# A minibinder along the strand edge of a DUF4019 protein

A methionine projects from a helix of the target, a DUF4019 domain-containing protein from Alphaproteobacteria, and the starting minibinder gathers hydrophobic side chains around it. Nearby, a target strand offers its edge for pairing. Structures and outcomes here are computed rather than measured, with each effect drawn from a comparison of predicted interfaces.

Target: MQRRRVLGLLAGFGLAACSMPDMAGDAERATEAQALYAYLVEGRDDALLARMSSINAPEAVRAQLPMIRTIAPAGPPPEPKPLGWRSDAGTNGQRYTLAQEYEYPDRFVRTDTTFLKEGAVWKVESFNVNARIKPAGAPEAAAPAAPV

Starting binder: ERYNPFSASIELESEDGKEIEATLFNDEGEVDEDGNPLYGLILYYTDKNGEEREVDLPPFAFASSEDFDKLLALLREIINQ

Co-folded model of the target and the binder:
């Protein structure tokens, strides 16, 4: 069992500026991921498709949008909460993945956006949407009270 | 196991704390008779015996808020068994 004494105790107070939180991540990627979700919700499909990596077939992406849009509530999105990010570099490309969470009255919508660097430009490789339905008070009556 | 670059999932929890997740994905080319995309549907939940289940369902047309409501009703019905 190794005790790692993390040598984090460099001289606190004189260097306060160097302890900036890492929550900022890549601000440009976070802004672009937020814009991508806004394009989805607003039905701006051509703007969304223009951000896609060339590995994505445009017709395949377009076919997915109605489904994803029904999960994300309509209207201007609220400000998302950042949930984290990861940067990966390897022989098959450079990728940046981040997660954002939008809170709505009845659900949380999480987006996971992965960017792939194509030349000098970051393009969207994947975009996944999860809706987590809030417990209790879901006012849906599934009972069949329909007339015969 | 195919990587799907665009997918959606829905999670909900019953009042007694059971969880169910539905993942939707489209295999290229599947449409219903009206031309709407059909989506594969995989359910993940823990059954009444405490066993984890992964269930593939027949393809589902999913393009409107009404389809979303139907899916939620199905998930609630399953998790409350």

That methionine is target Met67, met by binder Ala8, Leu24, Tyr39 and Phe62. The binder's first strand pairs with the target's backbone from Phe127 to Ile133, while binder Phe6 lies among target Met52, Val61, Gln64, Ile68 and Phe127. Every edit is made to the incumbent, the best binder so far.

## The paired strand and its flanking loops

Relative to the incumbent, Pro5→Arg/Ile10→Lys/Glu11→Asp/Phe62→Gly is predicted to bind far worse. No reliable pose emerges. Binder Pro5 originally rests on target Ser126, Ile10 on target Ile71 and Ile133, and Phe62 on the methionine, so adding charges and deleting a ring plausibly undoes that packing.

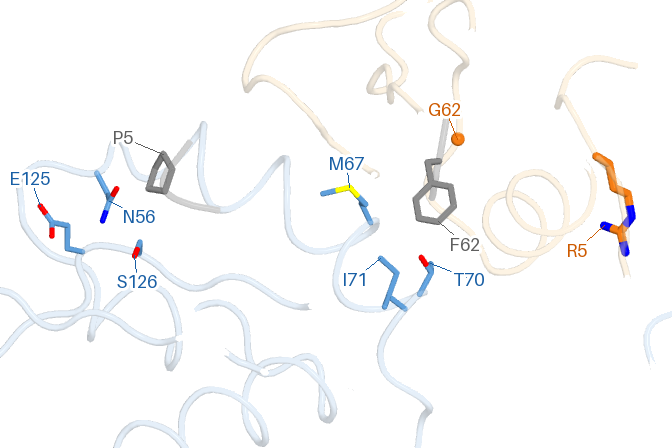
Pro5→Arg/Phe62→Gly on the earlier pose near target Ser126 and Met67, with old side chains gray, new ones orange and target residues blue. Here and below, any dashes link polar atoms that lie close in one sampled model; the text follows the consensus of the predictions, so the two can differ.

Computed for Asn4→Tyr/Glu21→Ile: tighter binding. Neither new side chain holds a steady target contact, and the old Asn4 only grazes target Asn128. Binder Ala8 gains packing on target Ile71, but the contacts offer no direct explanation. Both edits carry forward.

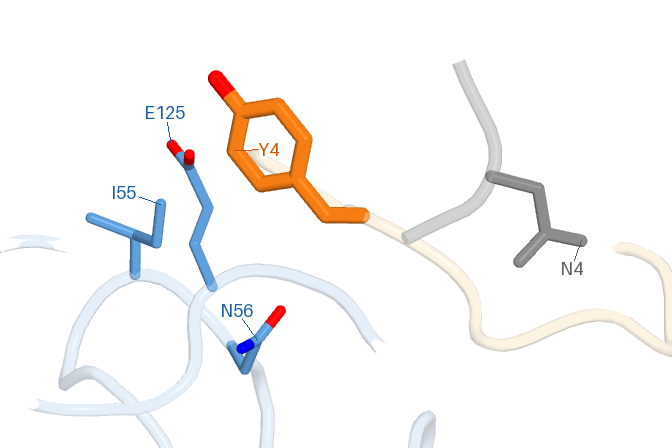
Asn4→Tyr near target Ile55, Asn56 and Glu125, with the old binder laid onto the new pose.

Binding by the Arg2→Tyr/Thr23→Ile/Asn26→Leu design is predicted to surpass the incumbent's. In a binder loop, position 26 trades a backbone hydrogen bond to target Gln64 for packing against target Ala63 and Gln64. Leucine may suit that helix surface better, though the other edits, which make no steady contact here, could contribute. All three are kept.

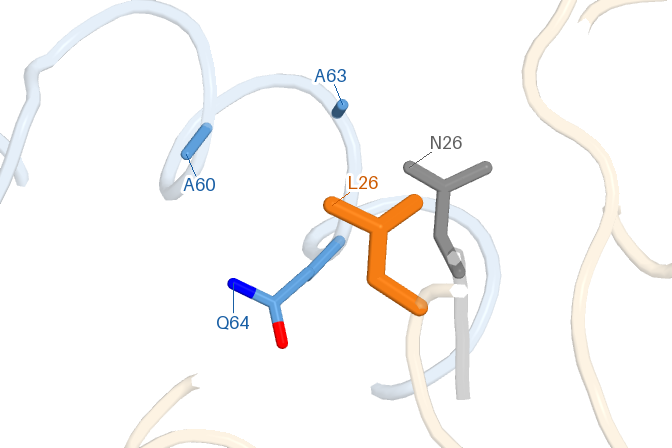
Asn26→Leu beside target Ala60, Ala63 and Gln64.

Against the incumbent, Pro5→Ala/Leu26→Phe/Phe62→Ser is expected to bind far worse. Binder position 5 gives up packing on target Ser126, position 26 merely brushes target Met67, and position 62 lets go of target Met67 and Thr70. The pose shifts, probably because these loops lose their purchase together.

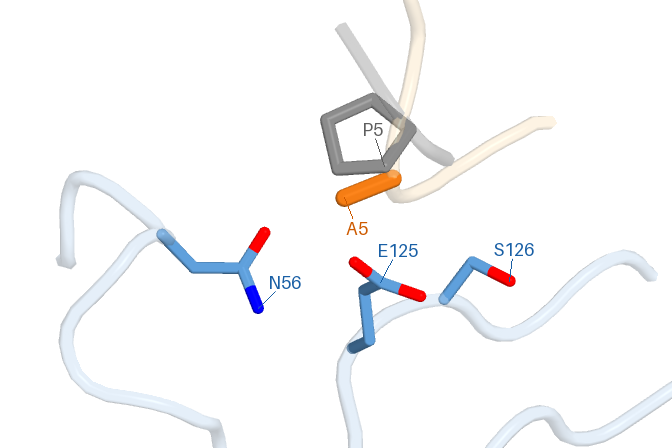
Pro5→Ala near target Asn56, Glu125 and Ser126.

For Ser7→Glu/Ser9→Met/Leu12→Val, the computation gives weaker binding. The strands stay paired and binder Val12 still reaches target Ile133, but the serines' side-chain hydrogen bonds to target Asn128 and Asn130 disappear. Methionine packs on the latter instead, apparently without making up the difference.

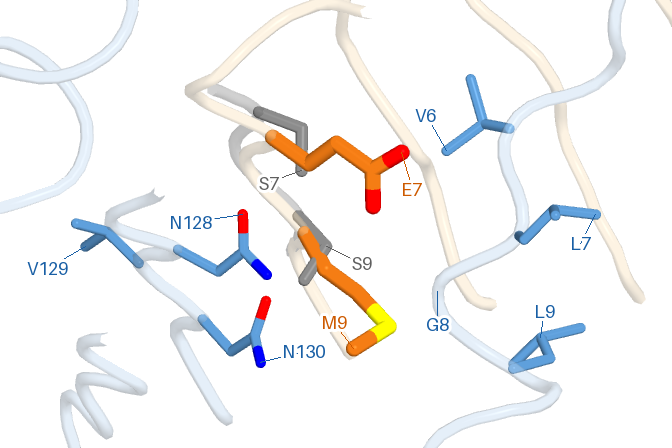
Ser7→Glu/Ser9→Met opposite target Asn128, Val129 and Asn130.

Modelled binding by Glu1→Gly/Asp56→Glu/Ala63→Ser/Leu74→Phe exceeds the incumbent's. Binder position 63 skims target Pro66 and Thr70 both before and after, and the other edited positions have no steady partner, so the contacts leave the gain unexplained. This design becomes the incumbent.

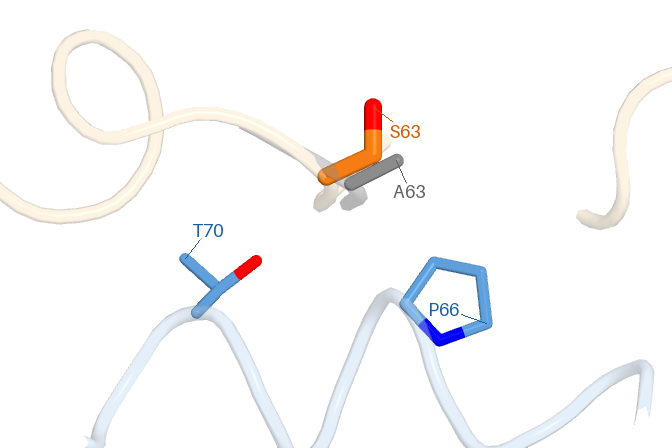
Binder Ala63→Ser near target Pro66 and Thr70.

## The surface between strand and helix

Compared with the incumbent, Tyr3→Leu/Phe6→Asn/Ala8→Arg/Phe62→Met is predicted to bind far worse, and cannot be placed with confidence. Binder Phe6 normally fills a hydrophobic pocket, and Ala8 sits against target Ile68 and Ile71. An amide and a long charged side chain are likely costly to bury there.

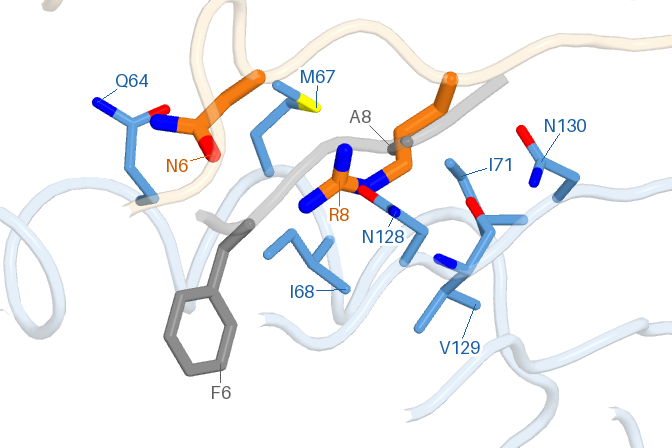
Phe6→Asn/Ala8→Arg near target Gln64, Met67, Ile68 and Ile71.

Computed for Phe6→Val/Ala8→Gly/Ser64→Thr: much weaker binding. Valine still touches target Met52, Val61, Ile68 and Phe127, but glycine loses the packing on target Ile68 and Ile71. Binder position 64 remains marginal. I suspect the smaller residues underfill the interface, and glycine also tends to loosen a strand.

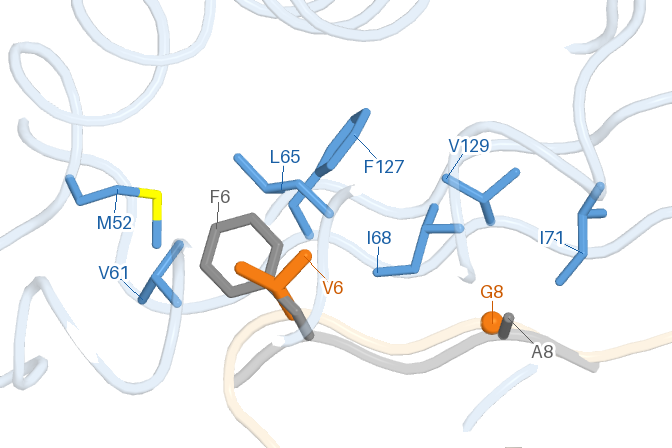
Phe6→Val/Ala8→Gly among target Met52, Val61, Ile68, Ile71 and Phe127.

Binding by Ser9→Glu/Glu11→Phe/Leu24→Arg/Phe25→Ile is expected to trail the incumbent's by a wide margin. Without a dependable pose, only the old contacts guide us: binder Ser9 hydrogen-bonds to target Asn130, and binder Leu24 covers target Met67. Charged replacements could disturb both.

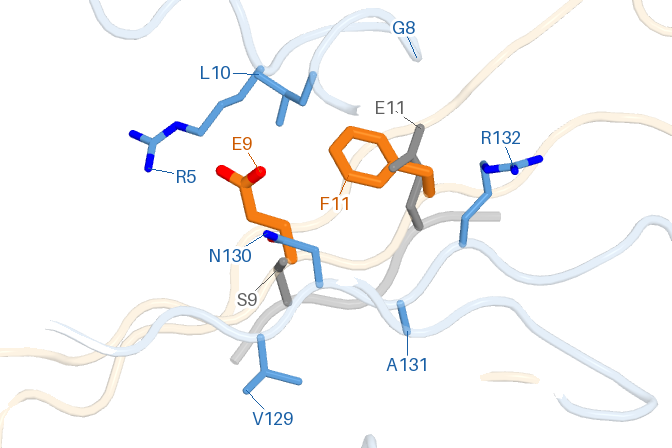
Ser9→Glu/Glu11→Phe near target Asn130, Ala131 and Arg132.

Relative to the incumbent, Ala8→Leu/Leu12→Phe/Leu24→His binds far worse in the prediction, again with no trustworthy pose. Larger side chains may crowd target Ile68, Ile71 and Ile133, where binder Ala8 and Leu12 fit, while histidine brings polarity to target Met67.

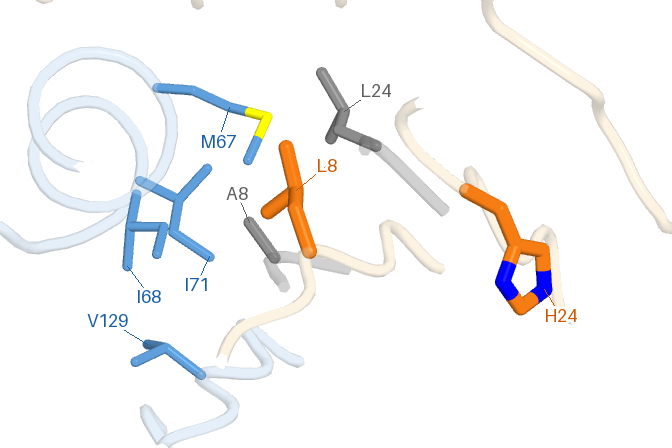
Ala8→Leu/Leu24→His on the earlier pose near target Met67, Ile68 and Ile71.

The computed result for Ser9→Asp/Glu11→Tyr/Leu24→Asn/Phe25→Asp is much weaker binding. Backbone pairing survives, as does contact with target Met67 and Arg132. However, binder position 9 loses its hydrogen bond to target Asn130, and binder Ile10 slips off target Ile133. Pairing alone seems insufficient.

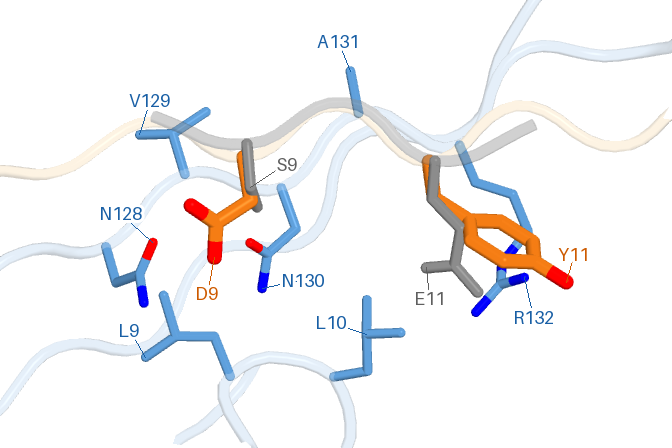
Ser9→Asp/Glu11→Tyr along target Asn128 to Arg132.

## The strand's polar face and the binder's helix

Predicted binding by Ser9→Ala/Ser64→Gln/Leu72→Phe falls far below the incumbent's, and the pose is uncertain. Alanine lacks the hydroxyl that engages target Asn130, and a ring on the binder's helix may be too bulky where leucine meets target Ile133. Either could matter.

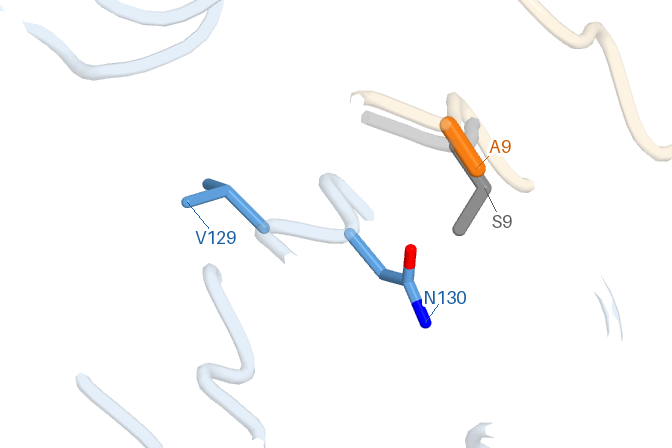
Ser9→Ala opposite target Val129 and Asn130.

Against the incumbent, Ser7→Asn/Phe68→Tyr is expected to bind about the same. Binder position 7 loses its side-chain hydrogen bond to target Asn128. The tyrosine keeps the ring's packing on target Ile71 and Arg107, adds target Thr70, and hydrogen-bonds to the arginine. Loss and gain may cancel, and the incumbent stays.

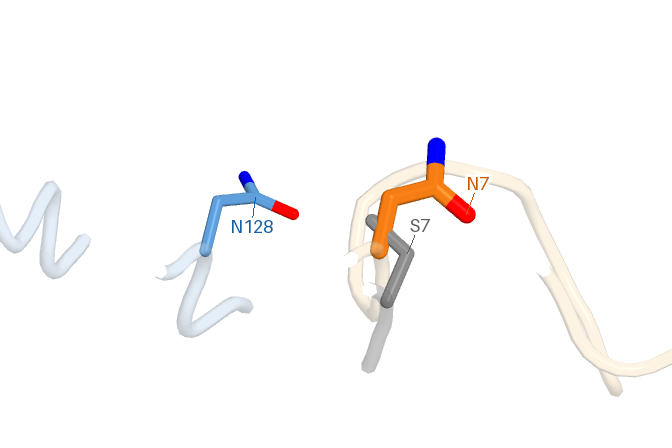
Ser7→Asn opposite target Asn128.

Computed for Phe6→Val/Ser9→Asn/Glu11→Gly/Ser63→Thr: much weaker binding. The pose shifts, valine misses target Met52 and Phe127, and glycine gives up packing on target Arg132. Binder Asn9 still hydrogen-bonds to target Asn130, so keeping that bond does not rescue the design.

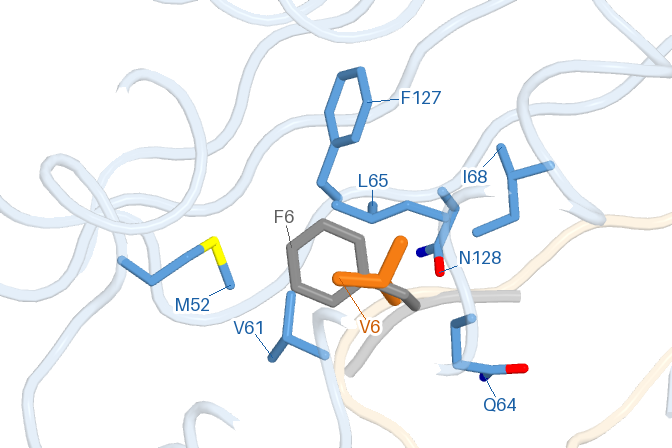
Phe6→Val among target Met52, Val61, Gln64, Ile68 and Phe127.

Binding by Tyr3→Gln/Ser9→His is predicted to lag far behind the incumbent's. Binder Tyr3 has only a glancing contact with target Glu125 to lose. Histidine leans on target Asn130 without serine's hydrogen bond, and binder Phe62 leaves target Ile71. Position 9 is the likelier cause, though it is not isolated.

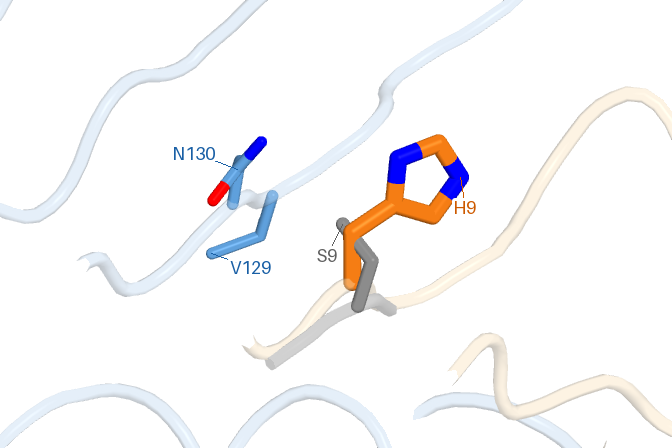
Ser9→His opposite target Val129 and Asn130.

Compared with the incumbent, Leu12→Glu/Leu24→Tyr/Phe68→Tyr is modelled to bind far worse, with no reliable placement. Since binder Tyr68 is tolerated in an earlier design, suspicion falls on the charge beside target Ile133 and the larger ring against target Met67, both replacing leucine packing.

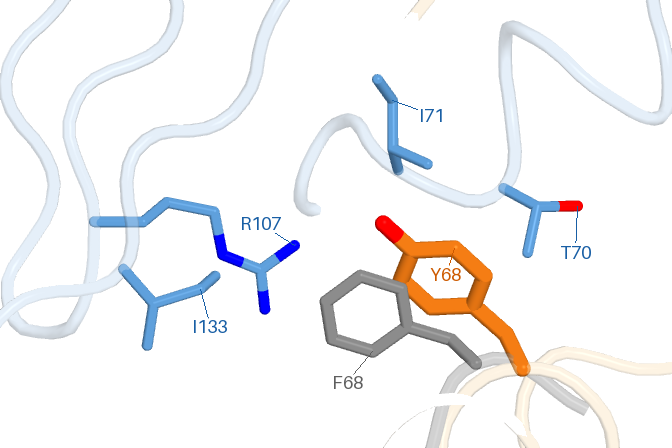
Phe68→Tyr on the earlier pose near target Thr70, Ile71 and Arg107.

## The rim of the interface

For Pro37→Ile/Tyr44→Asp/Ser64→Thr, the computation gives tighter binding. On the binder's third strand, Asp44 forms a salt bridge with target Arg5, where tyrosine had no steady contact. Isoleucine keeps proline's packing on target Ala63, and threonine only grazes target Thr70, to which binder Ser63 gains a backbone hydrogen bond. Charge pairing with the target's arginine-rich N-terminal loop is an attractive explanation, but the edits arrive together, and all carry forward.

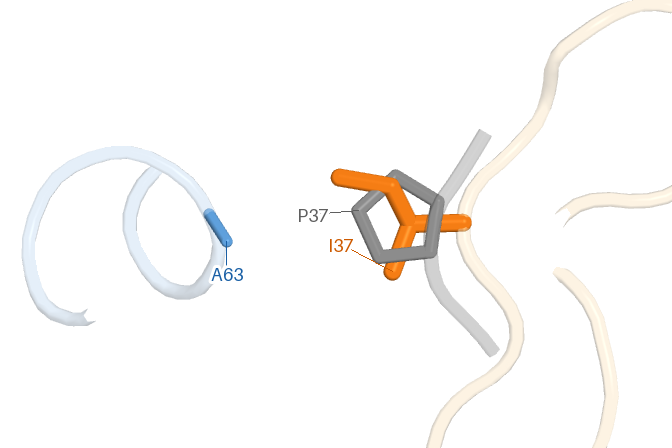
Pro37→Ile beside target Ala63.

Predicted binding by Tyr4→Asn/Ile23→Thr/Phe68→Leu trails the incumbent's badly. In this incumbent, Tyr4 lies against target Arg3, Arg4 and Val6, and binder Ile23 also touches that valine. The reversions lose these contacts, with asparagine bonding to target Gln64 instead. Leucine keeps target Ile71 but misses target Arg107. The pose shifts and binder Leu24 and Leu26 leave the target helix, suggesting that the rim helps seat the centre.

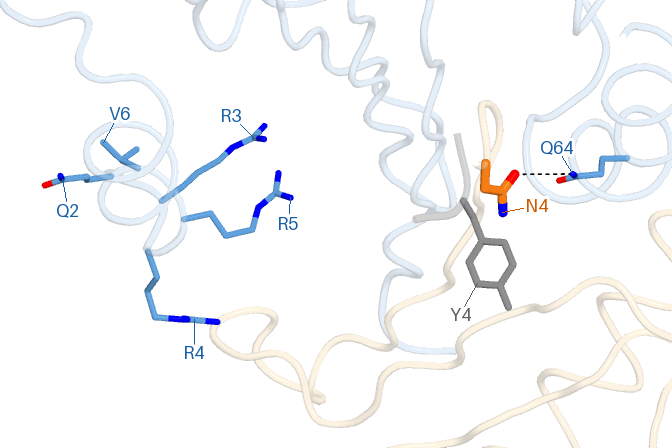
Tyr4→Asn near target Arg3, Arg4, Val6 and Gln64.

## The interface as a whole

The best design overall is the one made by Pro37→Ile/Tyr44→Asp/Ser64→Thr on top of the edits already kept. It is predicted to bind far better than the start, with a confidently modelled interface.

Final binder: GYYYPFSASIELESEDGKEIIAILFLDEGEVDEDGNILYGLILDYTDKNGEEREVELPPFAFSTSEDFDKLLAFLREIINQ

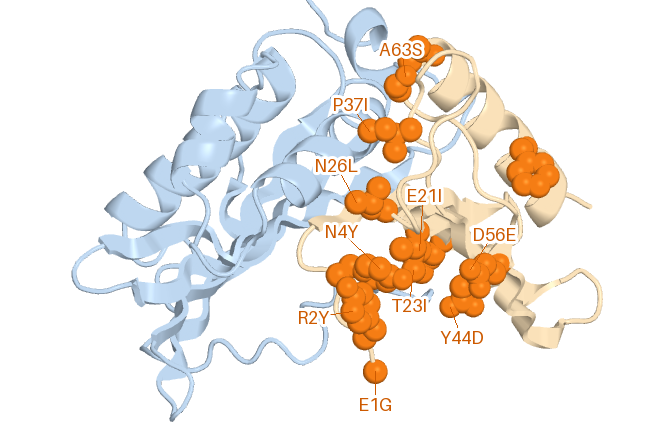
The final complex, with the target pale blue, the binder pale orange and side chains that differ from the start as orange spheres.

The predictions favor a binder strand paired along target Phe127 to Ile133, although grouped edits make each position's preference an inference. The strand's hydrophobic face wants a large aromatic at 6, alanine at 8, and aliphatic residues at 10 and 12. On its polar face, serines at 7 and 9 meet target Asn128 and Asn130, and every design that replaces Ser9 is predicted to bind worse.

Against the target helix carrying Met67, the predictions favor binder leucines at 24 and 26 and phenylalanine at 62, with an aromatic at 68 reaching target Arg107. The target's N-terminal loop is matched by binder Tyr4 and Ile23 and by acidic side chains: binder Asp44 and Glu54 pair with target Arg5, and binder Glu56 with target Arg3. They disfavor charged or polar residues on the hydrophobic face, smaller replacements for the rings at 6 and 62, and either added bulk or glycine at 8.